Designing an antibody Fv against a bacterial MarR-type protein

The target is a bacterial HTH marR-type domain-containing protein: MSSSEPDTWFRFVRAHRCLIREIERRLAAAGLPAYAWYDALWGLESGPNGTRRMNELADVMAIERYNLTRLIDRLEAEGLVARSRASDDGRGACASITESGKVLRKKMWQIYEGAVDELFLAQFDDQQQRFFSDALERAASAARNSSRAV

The starting Fv, numbered sequentially along each chain: VH: EVQLVQSGAEVKKPGASVKVSCKASGYTSIRDYTHWVRQAPGQGLEWIGGINPFEDYTKYRQKFQGRVTMTADTSTSTVYMELSSLRSEDTAVYYCARPDSSGRYGGGRRRLEVWGQGTLVTVSS VL: DVQVTQSPSSLSASVGDRVTITCRSSQSKNKIVSINYLSWYLHKPGKAPQLLIYEASKRASGVPDRFSGSGSGTDFTLTISSLQPEDFATYYCMQIAASLVTFGQGTKVEIK

A model of the two together, with the target as the first chain:
């Protein structure tokens, strides 16, 4: 095969890895923690009263519960998140963003927004961005539905 | 389709504050800012700042830092701009403006498609 | 830190004239940006500004064919191919980068 066209799947994986690596580098250069901290803090802040059940947060972040628990342990130790019991059943664990967590997320947002704008959004016009949004959501939905069926 | 309707004209004395509202129809993508832009008599368009209610974030032009506050009420789809310590130089027409992001999956648009009708603020003794 | 400089500050023209307005942007210093995100606006006294051109060269909905935008890198141009009576207004170029909005100083197009 002498095709010069790159594999679309390969480029998606590489683009995501390159983008996250550069975002991590910029966060580190600003003395800020890893991107996963932003993702968790935003996931909580977007929930009702800044709170989510742990399983709901794992779904929002699209990560395994075990990895989420380790991250939340670290965030709680830093005073950025507080744990509680779910009031409706008394057994589910919930996590809530604290005021310190909100302050950190806003600092990280400034770096994150600039990087995403420069590195990803600025590479595509409006029509291309709309195409990507629709296409990526179709793929994410297929993956979620496959996990549910298993 | 997004439409922006602003509150009515205001006459204020120096040293007072003014709060202008901008009500939007519809919801937008999570990356949509609502921006405030003014034009004083004989001057060009001047950006004051912007608010993204979904990111709970505001950004102000340095010139206005400390005198301007932007807030939002998401239940009424309304954003506010409050300018304090008014001076005669603050006499201007104030506009809110934003991208037309009526689509759920719209990206970060870098243009101001939708403008409010403008609010005249007059500062005089 | 995007800066946008517009010229001329004013011009006089007659109906039917070809009008050219230029805008220089510091955004091209960022060599990793692929799309030229410059837009042009028309503003008349007593009316809200109106988007004419976005992404340097794309006409907004309802904008007549006589308006065209061009340019890349640092230099951008708005052209009105045959000036009409309703085109006497002030024109602004503008860029948004990471929530920062930067307008050019404006170009007033007046009837000769």
């Amino acid at each position: 095969m002498s095709s010069s066209e790159p594999d679309t799947w390969f480029r998606f994986v590489r683009a995501h890895r390159c983008l996250i690596r550069e975002i991590e580098r910029r966060l580190a250069a600003a003395g800020l923690p890893a991107y996963a901290w932003y993702d968790a803090l935003w996931g909580l802040e977007s929930g009702p009263n800044g709170t989510r059940r742990m399983n709901e947060l794992a779904d929002v972040m699209a990560i395994e519960r075990y990895n989420l628990t380790r991250l939340i342990d670290r965030l709680e130790a830093e005073g950025l998140v507080a744990r509680s019991r779910a009031s409706d059943d008394g057994r589910g664990a919930c996590a809530s963003i604290t005021e310190s967590g909100k302050v950190l997320r806003k600092k990280m947002w400034q770096i994150y927004e600039g990087a995403v704008d420069e590195l990803f959004l600025a590479q595509f016009d409006d029509q291309q961005q709309r195409f990507f949004s629709d296409a990526l959501e179709r793929a994410a939905s297929a993956a979620r539905n496959s996990s549910r069926a298993v | 389709e997004v439409q922006l309707v602003q509150s009515g004209a205001e006459v204020k004395k120096p040293g007072a504050s003014v709060k202008v509202s901008c009500k939007a129809s519809g919801y937008t993508s999570i990356r949509d800012y609502t921006h405030w832009v003014r034009q004083a008599p004989g001057q060009g368009l001047e950006w004051i700042g912007g608010i993204n209610p979904f990111e709970d974030y505001t950004k102000y032009r340095q010139k206005f830092q400390g005198r301007v506050t932007m807030t939002a009420d998401t239940s009424t789809s309304t954003v506010y701009m409050e300018l304090s310590s008014l001076r005669s130089e603050d006499t201007a027409v104030y506009y809110c403006a934003r991208p037309d992001s009526s689509g759920r999956y719209g990206g970060g648009r870098r243009r101001l498609e939708v403008w409010g009708q403008g609010t005249l603020v007059t500062v005089s003794s | 830190d995007v800066q946008v400089t517009q010229s001329p500050s004013s011009l006089s023209a007659s109906v039917g004239d070809r009008v050219t307005i230029t805008c220089r942007s510091s955004q091209s210093k960022n060599k990793i940006v692929s799309i030229n995100y410059l837009s042009w606006y028309l503003h008349k006294p007593g009316k809200a500004p109106q988007l004419l051109i976005y992404e340097a060269s794309k006409r907004a909905s309802g904008v007549p064919d006589r308006f065209s935008g061009s340019g890349s890198g640092t230099d951008f141009t708005l052209t009105i191919s045959s000036l009409q009576p309703e085109d006497f207004a002030t024109y602004y170029c503008m860029q948004i980068a990471a929530s920062l909005v930067t307008f050019g100083q404006g170009t007033k197009v007046e009837i000769k």

All structures and effects on binding here are computed rather than measured, with each outcome reflecting how a structure prediction model scores the interface.

Problem 1. What follows from pairing heavy-chain Tyr57His in CDR-H2 with light-chain Tyr37Trp in CDR-L1?

Solution. The score is about level, so neither is kept. His57 retains packing on target Trp109 and adds Gln110. Trp37 trades hydrogen bonds to target Leu121, Phe124 and Gln129 for one to the Ala122 backbone and packing on Phe124. Heavy-chain Tyr33 also loses its contacts, so gains and losses may cancel.

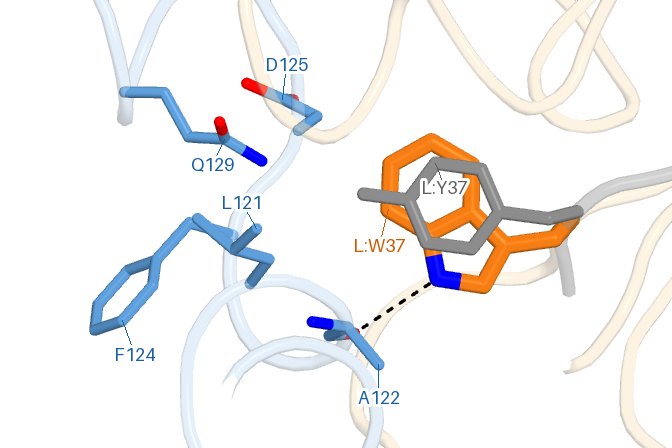
Light-chain Tyr37Trp (old side chain gray, new orange) near target Ala122 and Phe124 (blue). Dashes in these pictures mark polar contacts in a single prediction; the text counts only contacts that most of the models share.

Problem 2. How does light-chain Tyr37Arg fare alone?

Solution. It is superior by the score and is carried forward. The tyrosine's hydrogen bonds give way to a salt bridge with target Asp117, while nearby contacts rearrange. Pairing a long, positive side chain with this carboxylate appears to outweigh the lost bonds.

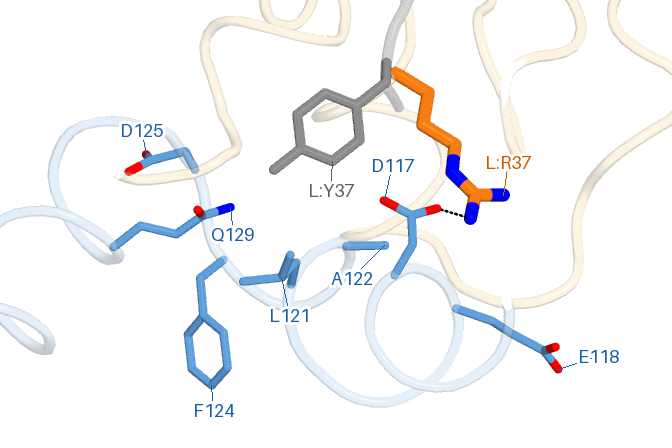
Light-chain Tyr37Arg with target Asp117, Leu121, Phe124 and Gln129.

Problem 3. What if heavy-chain Arg111Tyr in CDR-H3 accompanies light-chain Val33Ala in CDR-L1?

Solution. The modelled interaction gets stronger, and both join the best design so far. Tyr111 hydrogen-bonds to target Asp126, where arginine formed a salt bridge. The smaller Ala33 still rests against target Ala122 but no longer reaches Gln123. These contacts do not explain the gain, and neither replacement can be credited alone.

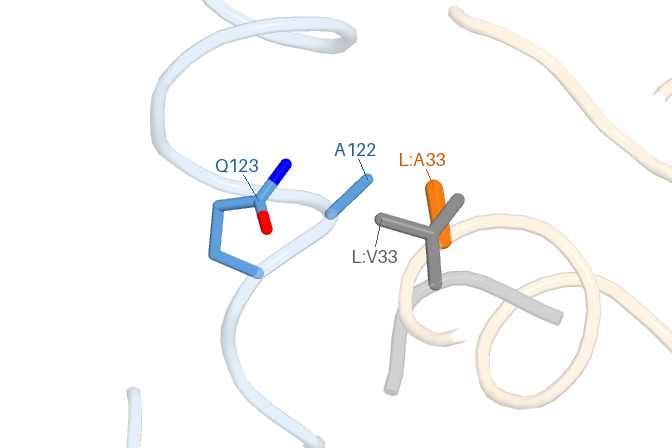
Light-chain Val33Ala beside target Ala122 and Gln123.

Problem 4. Does light-chain Ile32Leu in CDR-L1 make a difference?

Solution. It is inferior by the score, so isoleucine stays. Both isomers lie against target Gln123. Their different branching may affect the loop's shape, but the contacts reveal no cause.

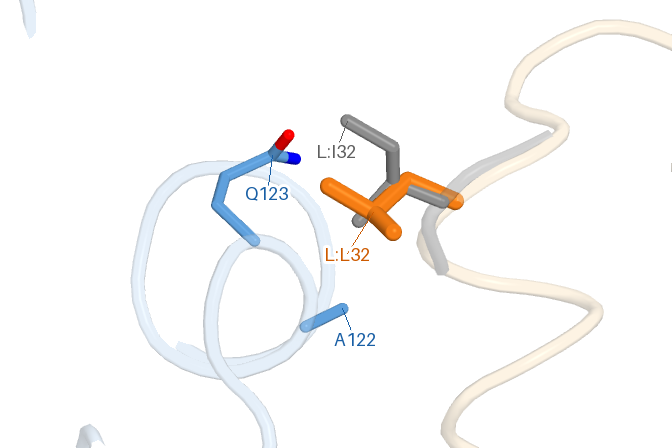
Light-chain Ile32Leu beside target Ala122 and Gln123.

Problem 5. What does light-chain Ala98Leu do in CDR-L3?

Solution. It is predicted to destabilize the complex greatly and is dropped. Alanine sits against target Glu113 and Asp117, with a hydrogen bond from its backbone to Asp117. Leucine adds contact with target Gly114 but loses that bond, suggesting that its bulk holds the loop away from the helix.

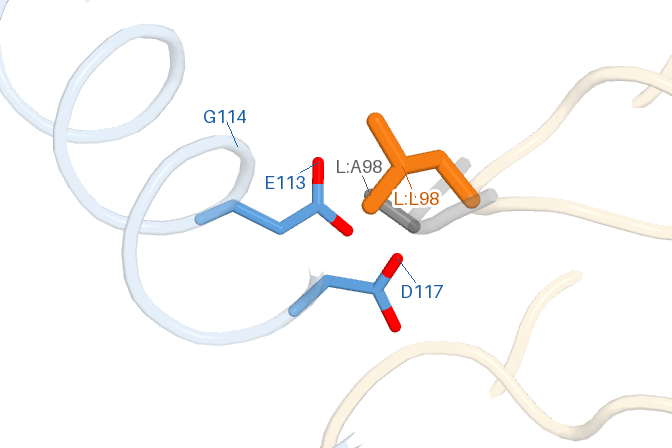
Light-chain Ala98Leu with target Glu113, Gly114 and Asp117.

Problem 6. How does the design respond to light-chain Glu55Leu in CDR-L2?

Solution. The modelled interaction gets much weaker, so glutamate remains. Although it lies against the like-charged target Asp125, glutamate hydrogen-bonds to the backbone of Asp126. Leucine's side chain cannot make that bond, which may matter, but the variant has no reliable structure to check.

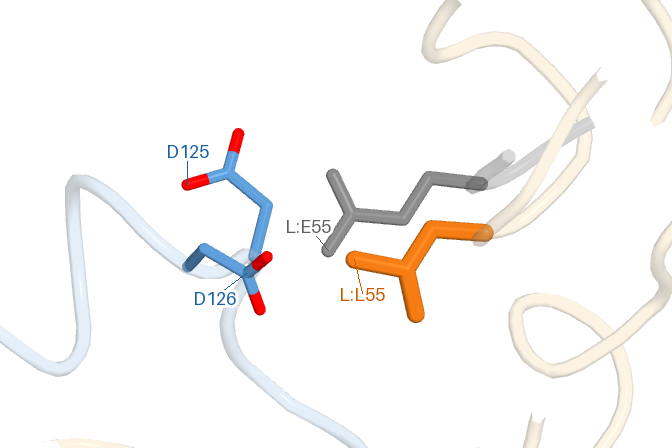
Light-chain Glu55Leu near target Asp125 and Asp126.

Problem 7. What is the effect of heavy-chain Phe54Val in CDR-H2?

Solution. The score hardly moves, and phenylalanine is retained. Either side chain meets target Trp42, so a smaller nonpolar group seems sufficient here.

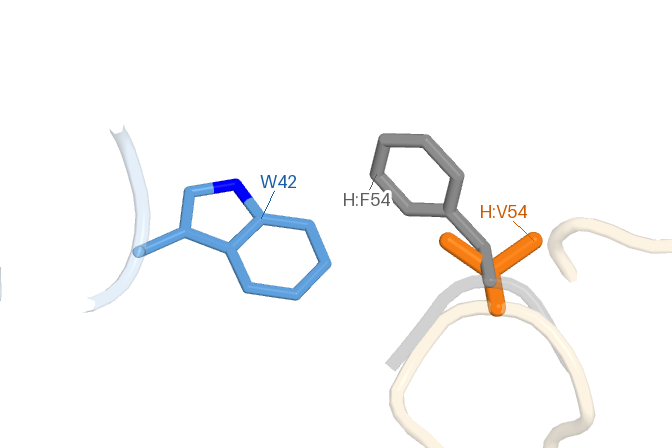
Heavy-chain Phe54Val beside target Trp42.

Problem 8. In the same loop, how does heavy-chain Tyr57Asp compare?

Solution. It is predicted to destabilize the complex and is set aside. Tyrosine leans on target Trp109 and Gln110. Aspartate hydrogen-bonds to both and still touches Trp109, but brings negative charge close to target Glu113, while light-chain Ala98 loses its packing. The new polar contacts apparently do not make up for the missing ring.

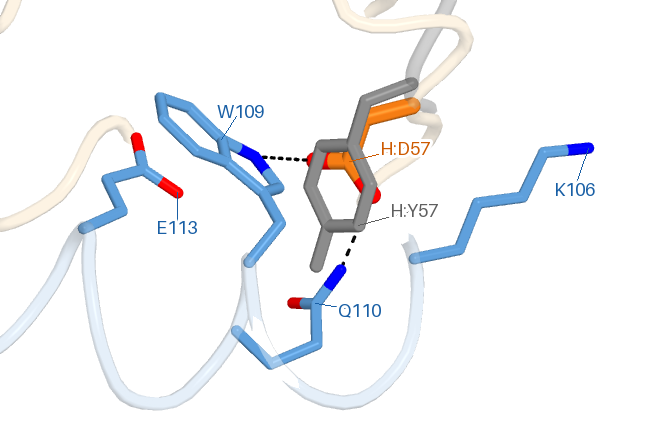
Heavy-chain Tyr57Asp with target Trp109, Gln110 and Glu113.

Problem 9. What comes of combining heavy-chain Arg104Gly in CDR-H3 with light-chain Arg37Asn?

Solution. The pair is far inferior by the score, and both arginines stay. Arg104 only grazes target Asp126, whereas Arg37 forms a salt bridge with Asp117 that neutral asparagine cannot reproduce. The variant's placement is uncertain, and this step cannot separate the two effects.

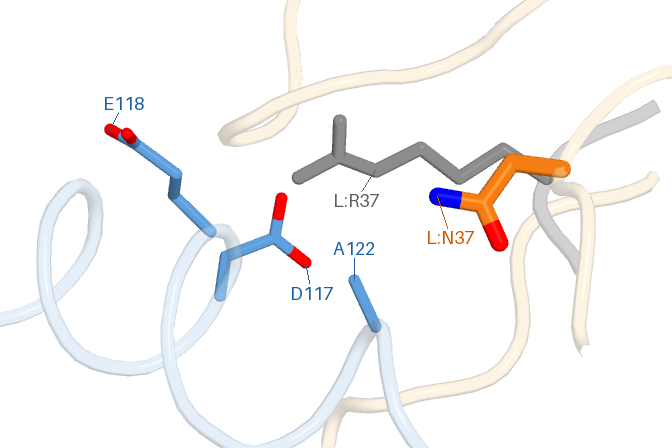
Light-chain Arg37Asn near target Asp117, Glu118 and Ala122.

Problem 10. Where does heavy-chain Phe54Met leave the design?

Solution. The modelled interaction is essentially unchanged, so the replacement is not adopted. Methionine contacts target Trp42, as phenylalanine and valine do, suggesting that nonpolar character matters more here than exact shape.

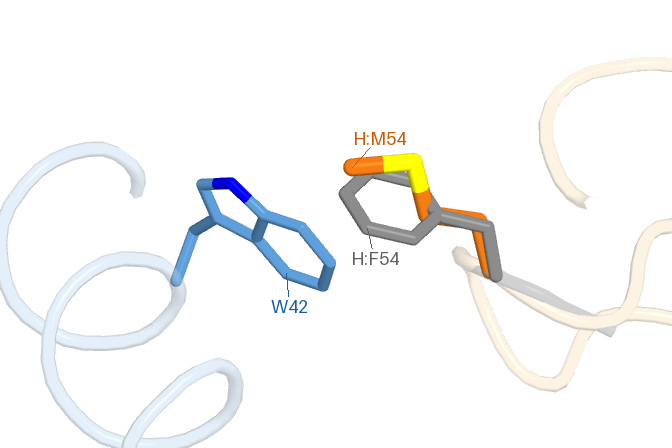
Heavy-chain Phe54Met beside target Trp42.

Problem 11. What happens with heavy-chain Arg104Gly by itself?

Solution. It is predicted to destabilize the complex severely and is rejected. The variant cannot be placed with confidence, and arginine's marginal contact with target Asp126 does not explain so large a loss. Glycine's flexibility may unsettle CDR-H3. This replacement could account for step 9, leaving the effect of light-chain Arg37Asn unknown.

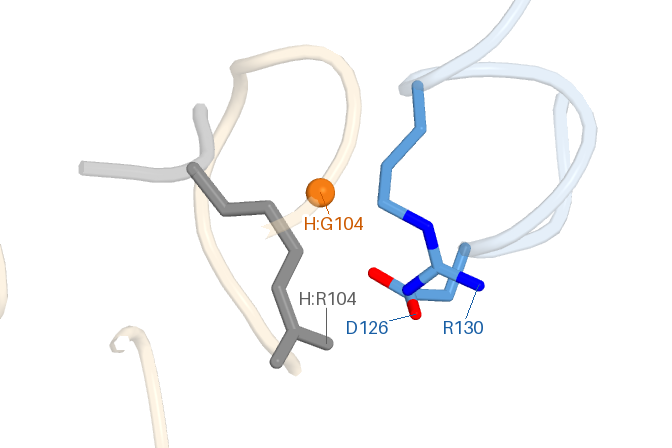
Heavy-chain Arg104Gly, overlaid on the earlier design's pose, near target Asp126 and Arg130.

Problem 12. How does heavy-chain Tyr57Gln perform?

Solution. The modelled interaction gets far weaker, and tyrosine stays. Glutamine touches target Trp109 and hydrogen-bonds to Gln110, while light-chain Ala98 loses contact with target Glu113. Since glutamine is neutral, charge repulsion cannot explain both this result and aspartate's. A preference for an aromatic ring fits better and is compatible with histidine in step 1, though that step included another replacement.

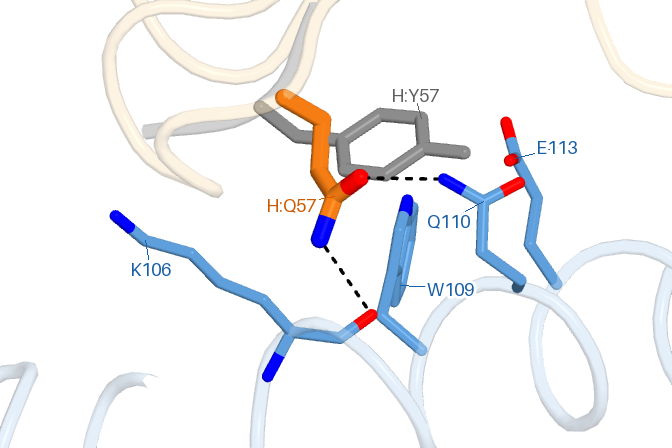
Heavy-chain Tyr57Gln with target Trp109, Gln110 and Glu113.

Problem 13. What does light-chain Asn36Tyr bring to CDR-L1?

Solution. It is far inferior by the score and is discarded. Asparagine hydrogen-bonds to the target backbone at Ala122 and touches Asp125. Tyrosine spreads across target Gln123, Phe124 and Asp125 but gives up the bond. A short polar group that reaches the backbone seems more valuable here than broader packing.

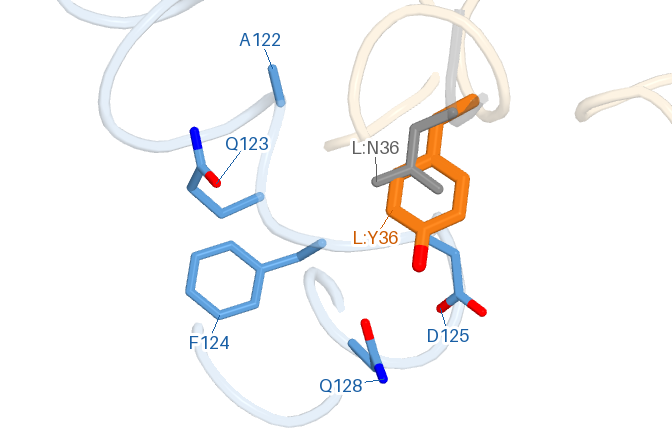
Light-chain Asn36Tyr with target Ala122, Gln123, Phe124 and Asp125.

Problem 14. What results from heavy-chain Glu55His in CDR-H2?

Solution. It is predicted to stabilize the complex and is kept. Histidine preserves the packing against target Trp42 and Trp109 and the bond from its own backbone to target Arg105, but loses the salt bridge to that arginine. Its ring may suit the two tryptophans better than a carboxylate does, although the contacts alone do not establish this.

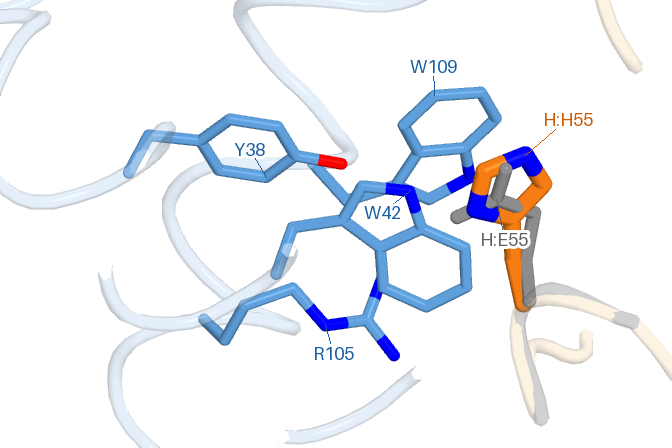
Heavy-chain Glu55His among target Tyr38, Trp42, Arg105 and Trp109.

The best design overall carries heavy-chain Glu55His and Arg111Tyr with light-chain Val33Ala and Tyr37Arg. It is far superior to the start by the score, and its interface is confidently predicted.

Its sequence: VH: EVQLVQSGAEVKKPGASVKVSCKASGYTSIRDYTHWVRQAPGQGLEWIGGINPFHDYTKYRQKFQGRVTMTADTSTSTVYMELSSLRSEDTAVYYCARPDSSGRYGGGRRYLEVWGQGTLVTVSS VL: DVQVTQSPSSLSASVGDRVTITCRSSQSKNKIASINRLSWYLHKPGKAPQLLIYEASKRASGVPDRFSGSGSGTDFTLTISSLQPEDFATYYCMQIAASLVTFGQGTKVEIK

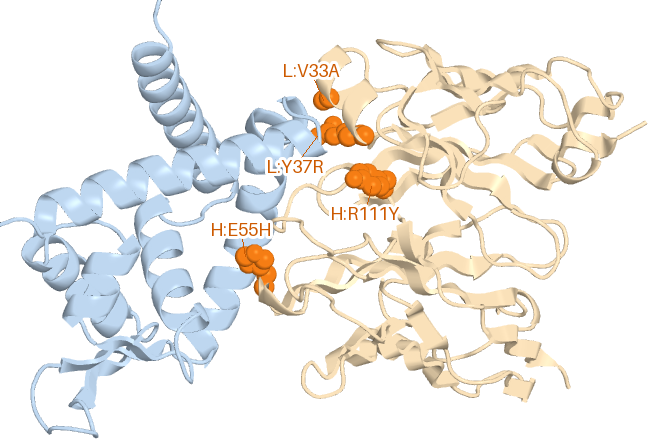
The final complex, with the target pale blue, the binder pale orange and side chains that differ from the start as orange spheres.

Around target Trp42 and Trp109, the predictions favor rings at heavy-chain His55 and Tyr57, while heavy-chain position 54 accepts several nonpolar side chains. At target Asp117, they favor a positive partner, light-chain Arg37, and a small residue, light-chain Ala98, whose backbone can approach closely. Along target Ala122 to Asp126, they favor polar side chains that bond to the backbone, light-chain Asn36 and Glu55, with light-chain Ile32 preferred over leucine. Light-chain Ala33 and heavy-chain Tyr111 are supported only as a pair.

The predictions argue against trading those hydrogen bonds for nonpolar bulk, putting aspartate or glutamine at heavy-chain position 57, or replacing heavy-chain Arg104 with glycine, however little that arginine appears to touch the target.